# Substitutions in a nanobody against an AlpA family phage regulatory protein

The target is an AlpA family phage regulatory protein from Mycobacteriaceae.

Target sequence: MTTDLLRTKQVTLQTGIPEGTLRWWRHCNEGPPSFKLGKKTVVYPADKLALWIASNEAVSTKGAL

Starting nanobody, numbered sequentially: EVQLVESGGGVVQPGGSLRLSCAASGFTDSIIAMYWYRQAAGIERELIASIFRSGLRVYVDSVKGRFTISRDNSENTMYLQMNSLRAEDTGLYYCAAAASRGYGGLGNYWGQGTLVTVSS

Predicted structure:
Amino acid sequence: MTTDLLRTKQVTLQTGIPEGTLRWWRHCNEGPPSFKLGKKTVVYPADKLALWIASNEAVSTKGAL
Amino acid sequence: EVQLVESGGGVVQPGGSLRLSCAASGFTDSIIAMYWYRQAAGIERELIASIFRSGLRVYVDSVKGRFTISRDNSENTMYLQMNSLRAEDTGLYYCAAAASRGYGGLGNYWGQGTLVTVSS
Repeated sequence: MTTDLLRTKQVTLQTGIPEGTLRWWRHCNEGPPSFKLGKKTVVYPADKLALWIASNEAVSTKGAL
Repeated sequence: EVQLVESGGGVVQPGGSLRLSCAASGFTDSIIAMYWYRQAAGIERELIASIFRSGLRVYVDSVKGRFTISRDNSENTMYLQMNSLRAEDTGLYYCAAAASRGYGGLGNYWGQGTLVTVSS
């Protein structure tokens, strides 16, 4: 039960989403929720990252038919 | 074709345990996270557990300490170990995965679900 705060590079390491993509999404006010810790440090709460990933546009896949 | 196939659901007594499995196949893009939803009758799906590509795990408070999400080292099978089951855990459990679709997007994929009933 922890809310890990991840820096942009750590999100990339945990998920594989490129850093440039994450920065572009922030520029567009899109992407996983983030906030500044202090003046310069952008952090992403891991629990909100998981929710954001799960809430994206879905492609439904049925089991083997 | 991308497929997610859940198994392991069933009927158990309160306090019992089940292990759900999710076999994933057909992915050509990188999987960035896998996760379990559950859905009780008349309620929207609830995300309950996630595992990132790296192995970092996230749970909702209602299952922390009771459920453990894990992934096989062969990387395309995910598990949910459910211990100390309660009546409120009854529902349809969906396996899901998120993958990169290349530029600008993520794709989410779901299976058909496996039913878990916790009943005396």

All structures and binding effects here are computed, not measured, and would need testing in the laboratory.

## 1. S54G

Binder S54, in CDR2, hydrogen-bonds to target Q14 through both backbone and side chain. What does removing the side chain do?

Prediction: Computed binding goes up sharply, and this mutant becomes the template, the design that further substitutions build on. G54 keeps the backbone bond, and the backbones of binder G55 and L56 now also bond to target Q14. Glycine probably lets the loop fit more closely around that glutamine.

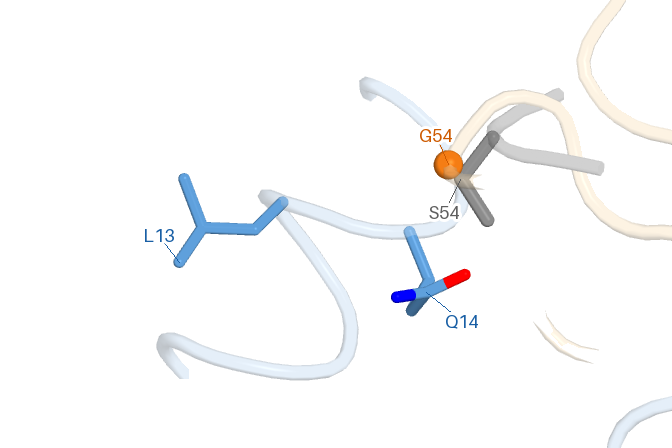
S54G beside target L13 and Q14, with the old side chain gray, the new residue orange and target residues blue. In every panel, a dashed line is a polar contact in that particular model; some don't hold up in repeat predictions, and the text doesn't count them.

## 2. Y35V, S50K, F52L, G55S

Binder Y35 in CDR1 rests on target I53 and A54. In CDR2, S50 grazes target A50, F52 lies against target Q14, L49, A50 and I53, and G55 bonds to target Q14. How does changing all four affect binding?

Prediction: Computed binding drops steeply, and the template stays. No reliable docking arrangement emerges, so new contacts cannot be read. Losing aromatic rings while placing lysine beside a nonpolar surface is a plausible cause.

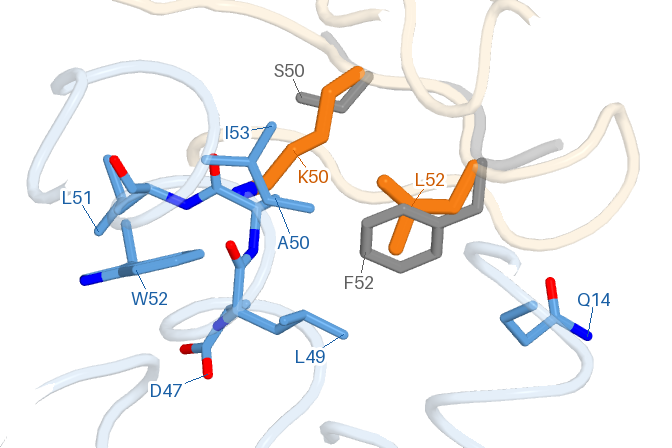
F52L and S50K, overlaid on the template's pose, near target Q14, L49, A50 and I53.

## 3. R53T, G55S, L56N, R101H

The backbones of binder R53, G55 and L56 bond to target Q14, and L56 also leans on target L6. R101 in CDR3 has no lasting contact. What follows from replacing them?

Prediction: The set is predicted to be very harmful and is dropped. The backbone bonds survive, while N56 gains a hydrogen bond to target D4 but leaves target L6. Lost hydrophobic contact may contribute, though the contacts hardly explain so large a fall.

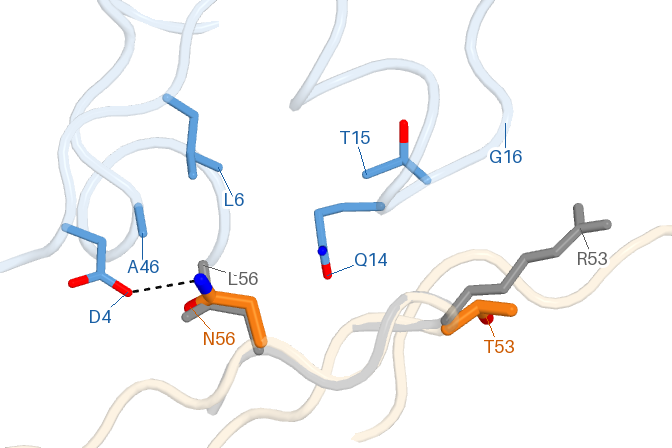
L56N and R53T with target D4, L6 and Q14.

## 4. G55N

Binder G55 meets target Q14 through a backbone hydrogen bond. What happens with asparagine here?

Prediction: The substitution is predicted to be harmless, with no clear gain, so the template keeps glycine. N55 only brushes target Q14, while binder D61 and K64 pick up contact with target M1. The bond at position 55 appears dispensable or compensated.

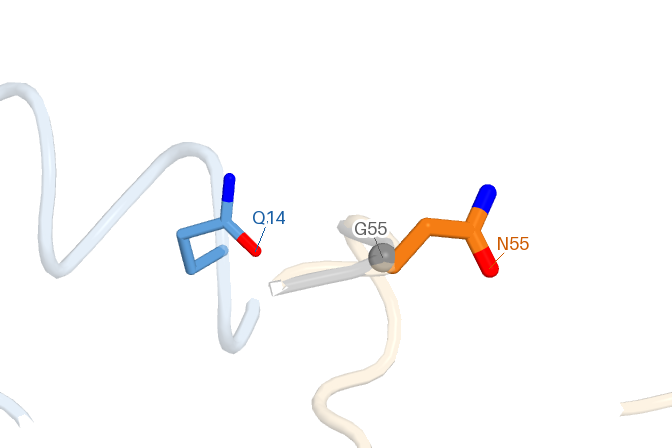
G55N next to target Q14.

## 5. L106S

Binder L106, in CDR3, sits against target W52. How does a small polar residue compare?

Prediction: Computed binding is about unchanged, and leucine stays. S106 touches target V59 instead, and binder N108 loses its bond to the backbone of target I53. In this template, the leucine's contact seems to matter little.

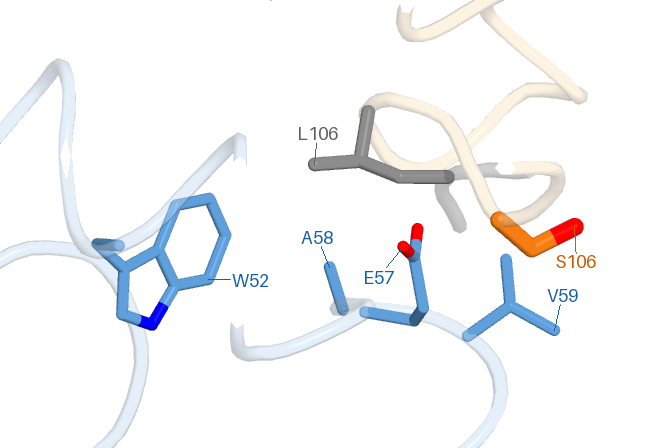
L106S with target W52 and V59.

## 6. Y35F, V58H

Binder Y35 covers target I53 and A54, while V58 in CDR2 meets target A46 and D47. What is the effect of removing the tyrosine hydroxyl and exchanging valine for histidine?

Prediction: Computed binding goes down, and neither is kept. F35 retains the ring's contacts, whereas H58 touches target D47 but loses A46. The larger, more polar histidine may fit this helix poorly, although the missing hydroxyl could also matter.

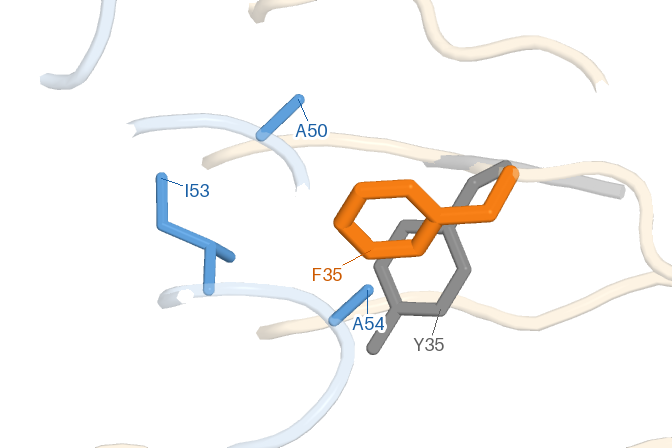
Y35F against target A50, I53 and A54.

## 7. I32F, G54S

Binder I32, in CDR1, nestles among target T15, I17 and I53, and G54 bonds to the backbone of target Q14. What if both grow?

Prediction: The pair is predicted to be strongly harmful and is discarded. F32 trades target I53 for G16. S54 regains its former contacts, and binder G55 and L56 lose their bonds to target Q14. Undoing mutant 1 could explain the fall, leaving the effect of I32F uncertain.

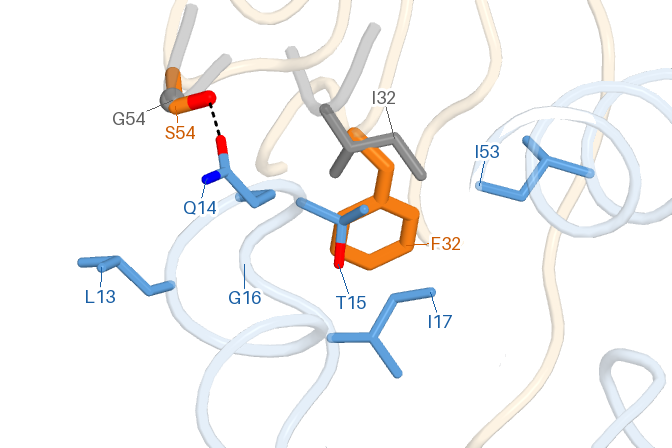
I32F and G54S with target Q14, T15, G16, I17 and I53.

## 8. L56M, Y103F, G105R, N108H

Binder L56 touches target L6 and Q14. In CDR3, Y103 and G105 lack stable contacts, and N108 bonds to the backbone of target I53. How does this combination fare?

Prediction: It is predicted to be helpful, and all four substitutions enter the template. M56 keeps leucine's contacts, F103 still has no steady partner, and R105 reaches target L65. H108 lies on target A54 and bonds to its backbone, while binder Y35 does likewise with target A50. A better fit along this helix may be responsible, but no substitution is isolated.

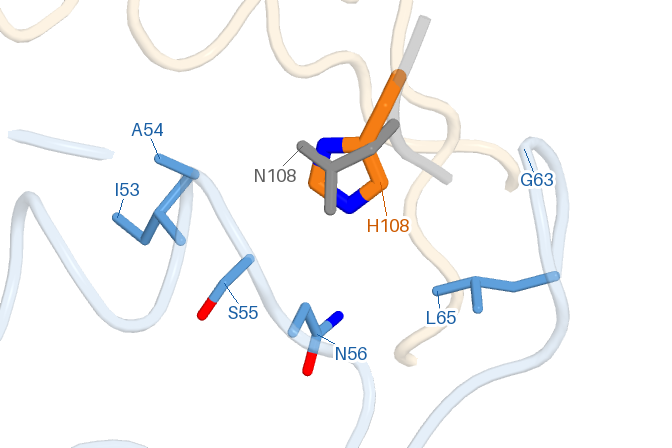
N108H near target I53, A54, S55 and N56.

## 9. Y35H, G54V, G55V, L106F

Binder Y35 now bonds to the backbone of target A50 and A54, both glycines bond to target Q14, and L106 contacts target I53 and L65. What do these replacements do?

Prediction: Computed binding falls a long way, so the template stands. The nanobody shifts: H35 loses the tyrosine's bonds, V54 presses on target L13 and Q14, V55 loses its bond, and F106 moves to target I17 and W52. Branched valines may distort the CDR2 turn, compounding the loss at position 35.

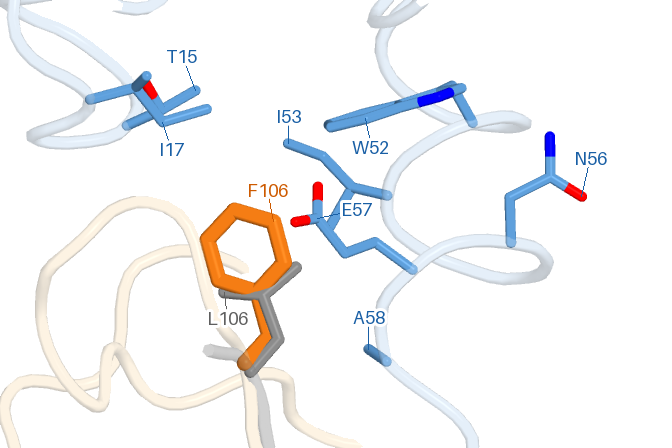
L106F with target I17, W52 and I53.

## 10. F52I, L106Q

Binder F52 spans target Q14, T15, L49, A50 and I53. L106 touches target I53 and L65, sharing a backbone bond with the latter. How do isoleucine and glutamine compare?

Prediction: This mutant is predicted to be very harmful and is set aside. I52 reaches only target Q14 and A50, Q106 makes just glancing contact, and binder R53 loses its bond to target Q14. Since position 106 tolerated serine in an earlier template, the missing ring is the likelier cause.

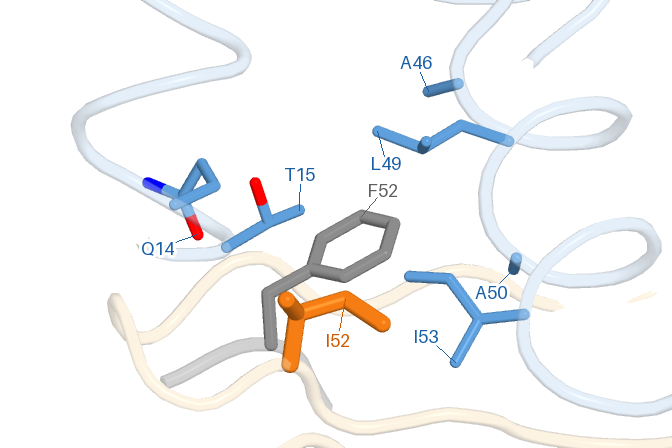
F52I among target Q14, T15, L49, A50 and I53.

## 11. G54A, M56L, G107D, H108N

Binder G54 and M56 bond to target Q14, G107 has no regular partner, and H108 bonds to target A54. Which way does binding move?

Prediction: Computed binding goes down, leaving the template in place. Binder A54 and L56 preserve their bonds, D107 touches target V59, and N108 bonds to the backbone of target I53, N56 and V59. Binder Y35, however, loses its bonds to the helix. That loss, or alanine in the turn, may outweigh the additions.

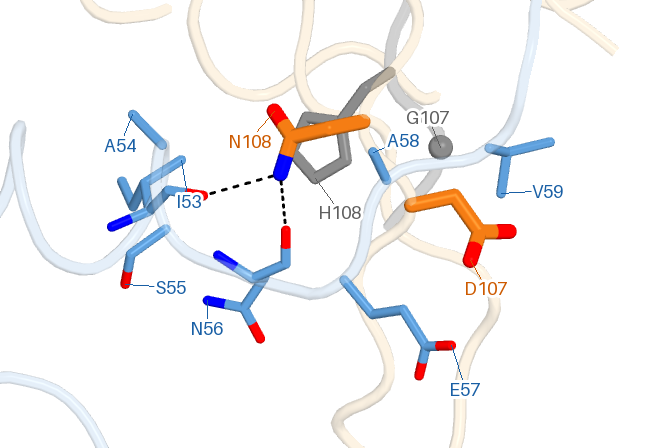
H108N and G107D with target I53, A54, N56 and V59.

## 12. I32S, F52N, G54T, G107N

Binder I32 and F52 both touch target T15 and I53, G54 bonds to target Q14, and G107 lacks steady contact. What comes of putting polar side chains at all four?

Prediction: Computed binding goes far down, and nothing is carried forward. The model cannot place this mutant reliably. It probably suffers from stripping hydrophobic surface off the interface while adding a branched residue to the turn.

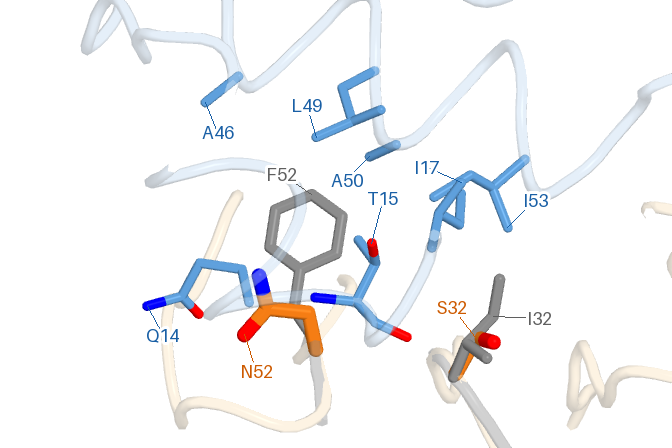
F52N and I32S, overlaid on the template's pose, near target T15, I17, L49, A50 and I53.

## 13. Y35I, H108Y

Binder Y35 and H108 both lie on target A54 and bond to its backbone, and Y35 also bonds to target A50. What happens when both change?

Prediction: The pair is predicted to be highly harmful and is not kept. I35 and Y108 still touch target A54, but neither hydrogen-bonds to the helix. Nonpolar contact alone seems a poor replacement.

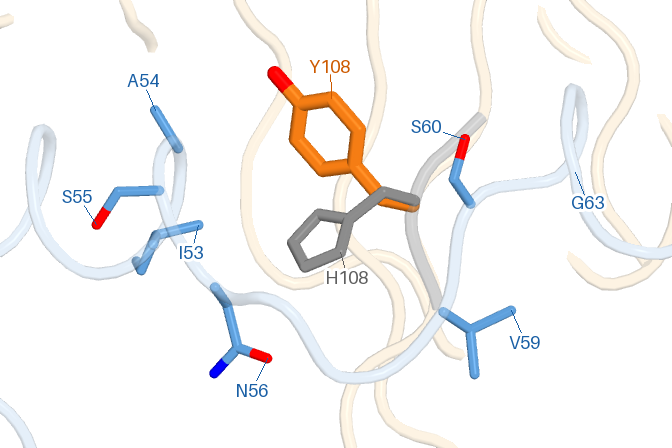
H108Y beside target I53, A54 and S55.

## 14. G104H, H108Y

Binder G104 in CDR3 skims target W25 and L65, while H108 bonds to target A54. What does replacing them do with binder Y35 intact?

Prediction: Computed binding drops sharply, and the template is unchanged. H104 finds no stable contact, Y108 touches target A54 without bonding, and binder R105 leaves target L65. Together with mutant 13, this casts suspicion on H108Y, though neither tests it alone.

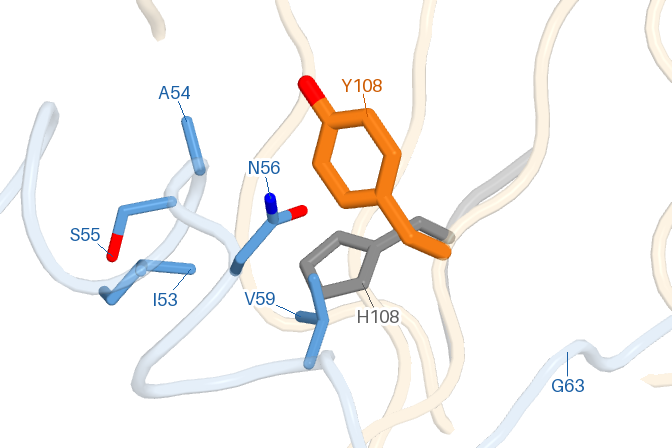
H108Y with target A54, N56 and V59.

## 15. R53L, G54T

Binder R53 and G54 hold target Q14 backbone to backbone. How much do their side chains matter?

Prediction: The substitutions are predicted to be severely harmful and are dropped. No dependable bound structure results. Threonine may resist a backbone shape that glycine adopts easily, although a role for the lost arginine cannot be excluded.

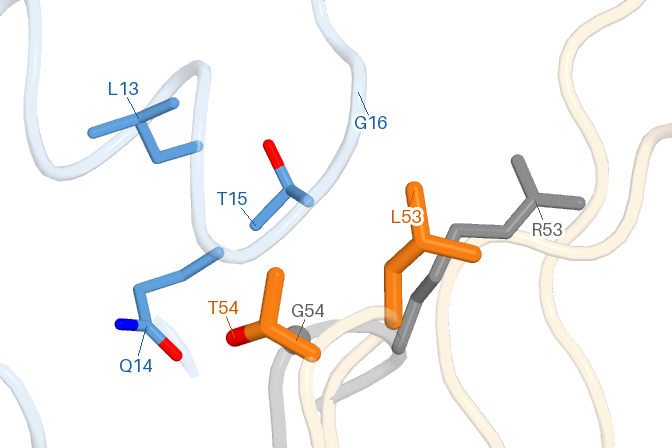
R53L and G54T near target L13, Q14, T15 and G16.

## 16. F52L, H108W

Binder F52 bridges target Q14 and T15 to L49, A50 and I53, and H108 bonds to target A54. What results from shrinking one and enlarging the other?

Prediction: Computed binding goes down greatly, so the template remains. The nanobody repositions, and L52 loses target T15 and I53. W108 bonds to target E57 instead of A54. Leucine probably underfills its site, while tryptophan may be too bulky for the earlier arrangement.

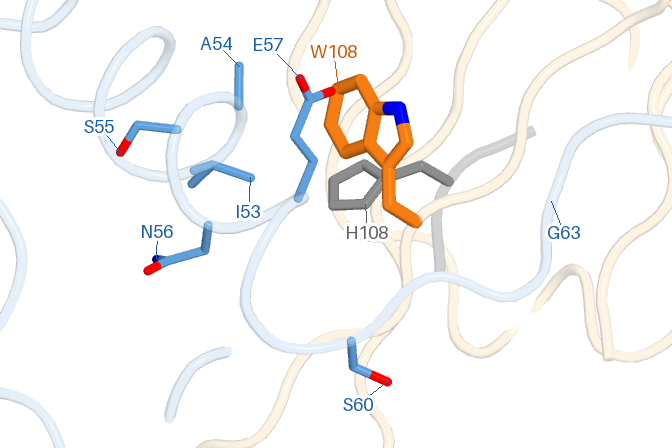
H108W with target A54 and E57.

## 17. M56L, R105G

Binder M56 touches target L6 and Q14, and R105 rests on target L65. What does restoring the starting residues do?

Prediction: Computed binding goes up, and this mutant becomes the template. L56 keeps the same contacts, while G105 lightly brushes target T61, G63 and L65. These contacts do not explain the gain. Only Y103F and N108H now distinguish this design from mutant 1, so that pair is predicted to be helpful together.

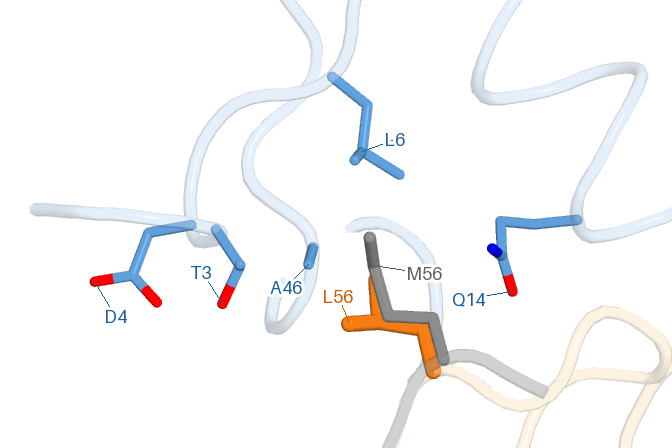
M56L beside target L6 and Q14.

## The resulting design and what the target wants

Mutant 17 is the best overall. It carries S54G, Y103F and N108H, and its computed binding is far above that of the starting nanobody.

Final sequence: EVQLVESGGGVVQPGGSLRLSCAASGFTDSIIAMYWYRQAAGIERELIASIFRGGLRVYVDSVKGRFTISRDNSENTMYLQMNSLRAEDTGLYYCAAAASRGFGGLGHYWGQGTLVTVSS

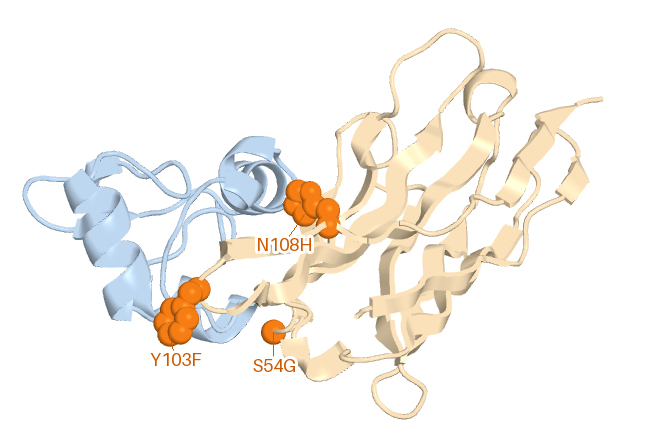
The final complex, with the target pale blue, the binder pale orange and side chains that differ from the start as orange spheres.

The predictions favor a CDR2 turn, binder positions 53 to 56, that grips target Q14 with its backbone. Glycine at 54 is the best-supported choice: it helps on its own, and every mutant replacing it has lower computed binding. Position 55 tolerates asparagine.

They also favor hydrophobic side chains around this turn: binder F52 reaching across to target L49, A50 and I53, binder I32 on target T15, I17 and I53, L56 on target L6, and V58 on target A46. Along the target helix around A54, the preferred binder residues are Y35 and H108, rings that can both lie on the surface and hydrogen-bond to its backbone. These preferences are inferred from combined substitutions and are less certain. Binder F103 has no steady contact, and its contribution is unresolved.

The predictions argue against adding a side chain at binder position 54, removing the ring at 52, replacing tyrosine at 35, or placing a larger aromatic residue at 108.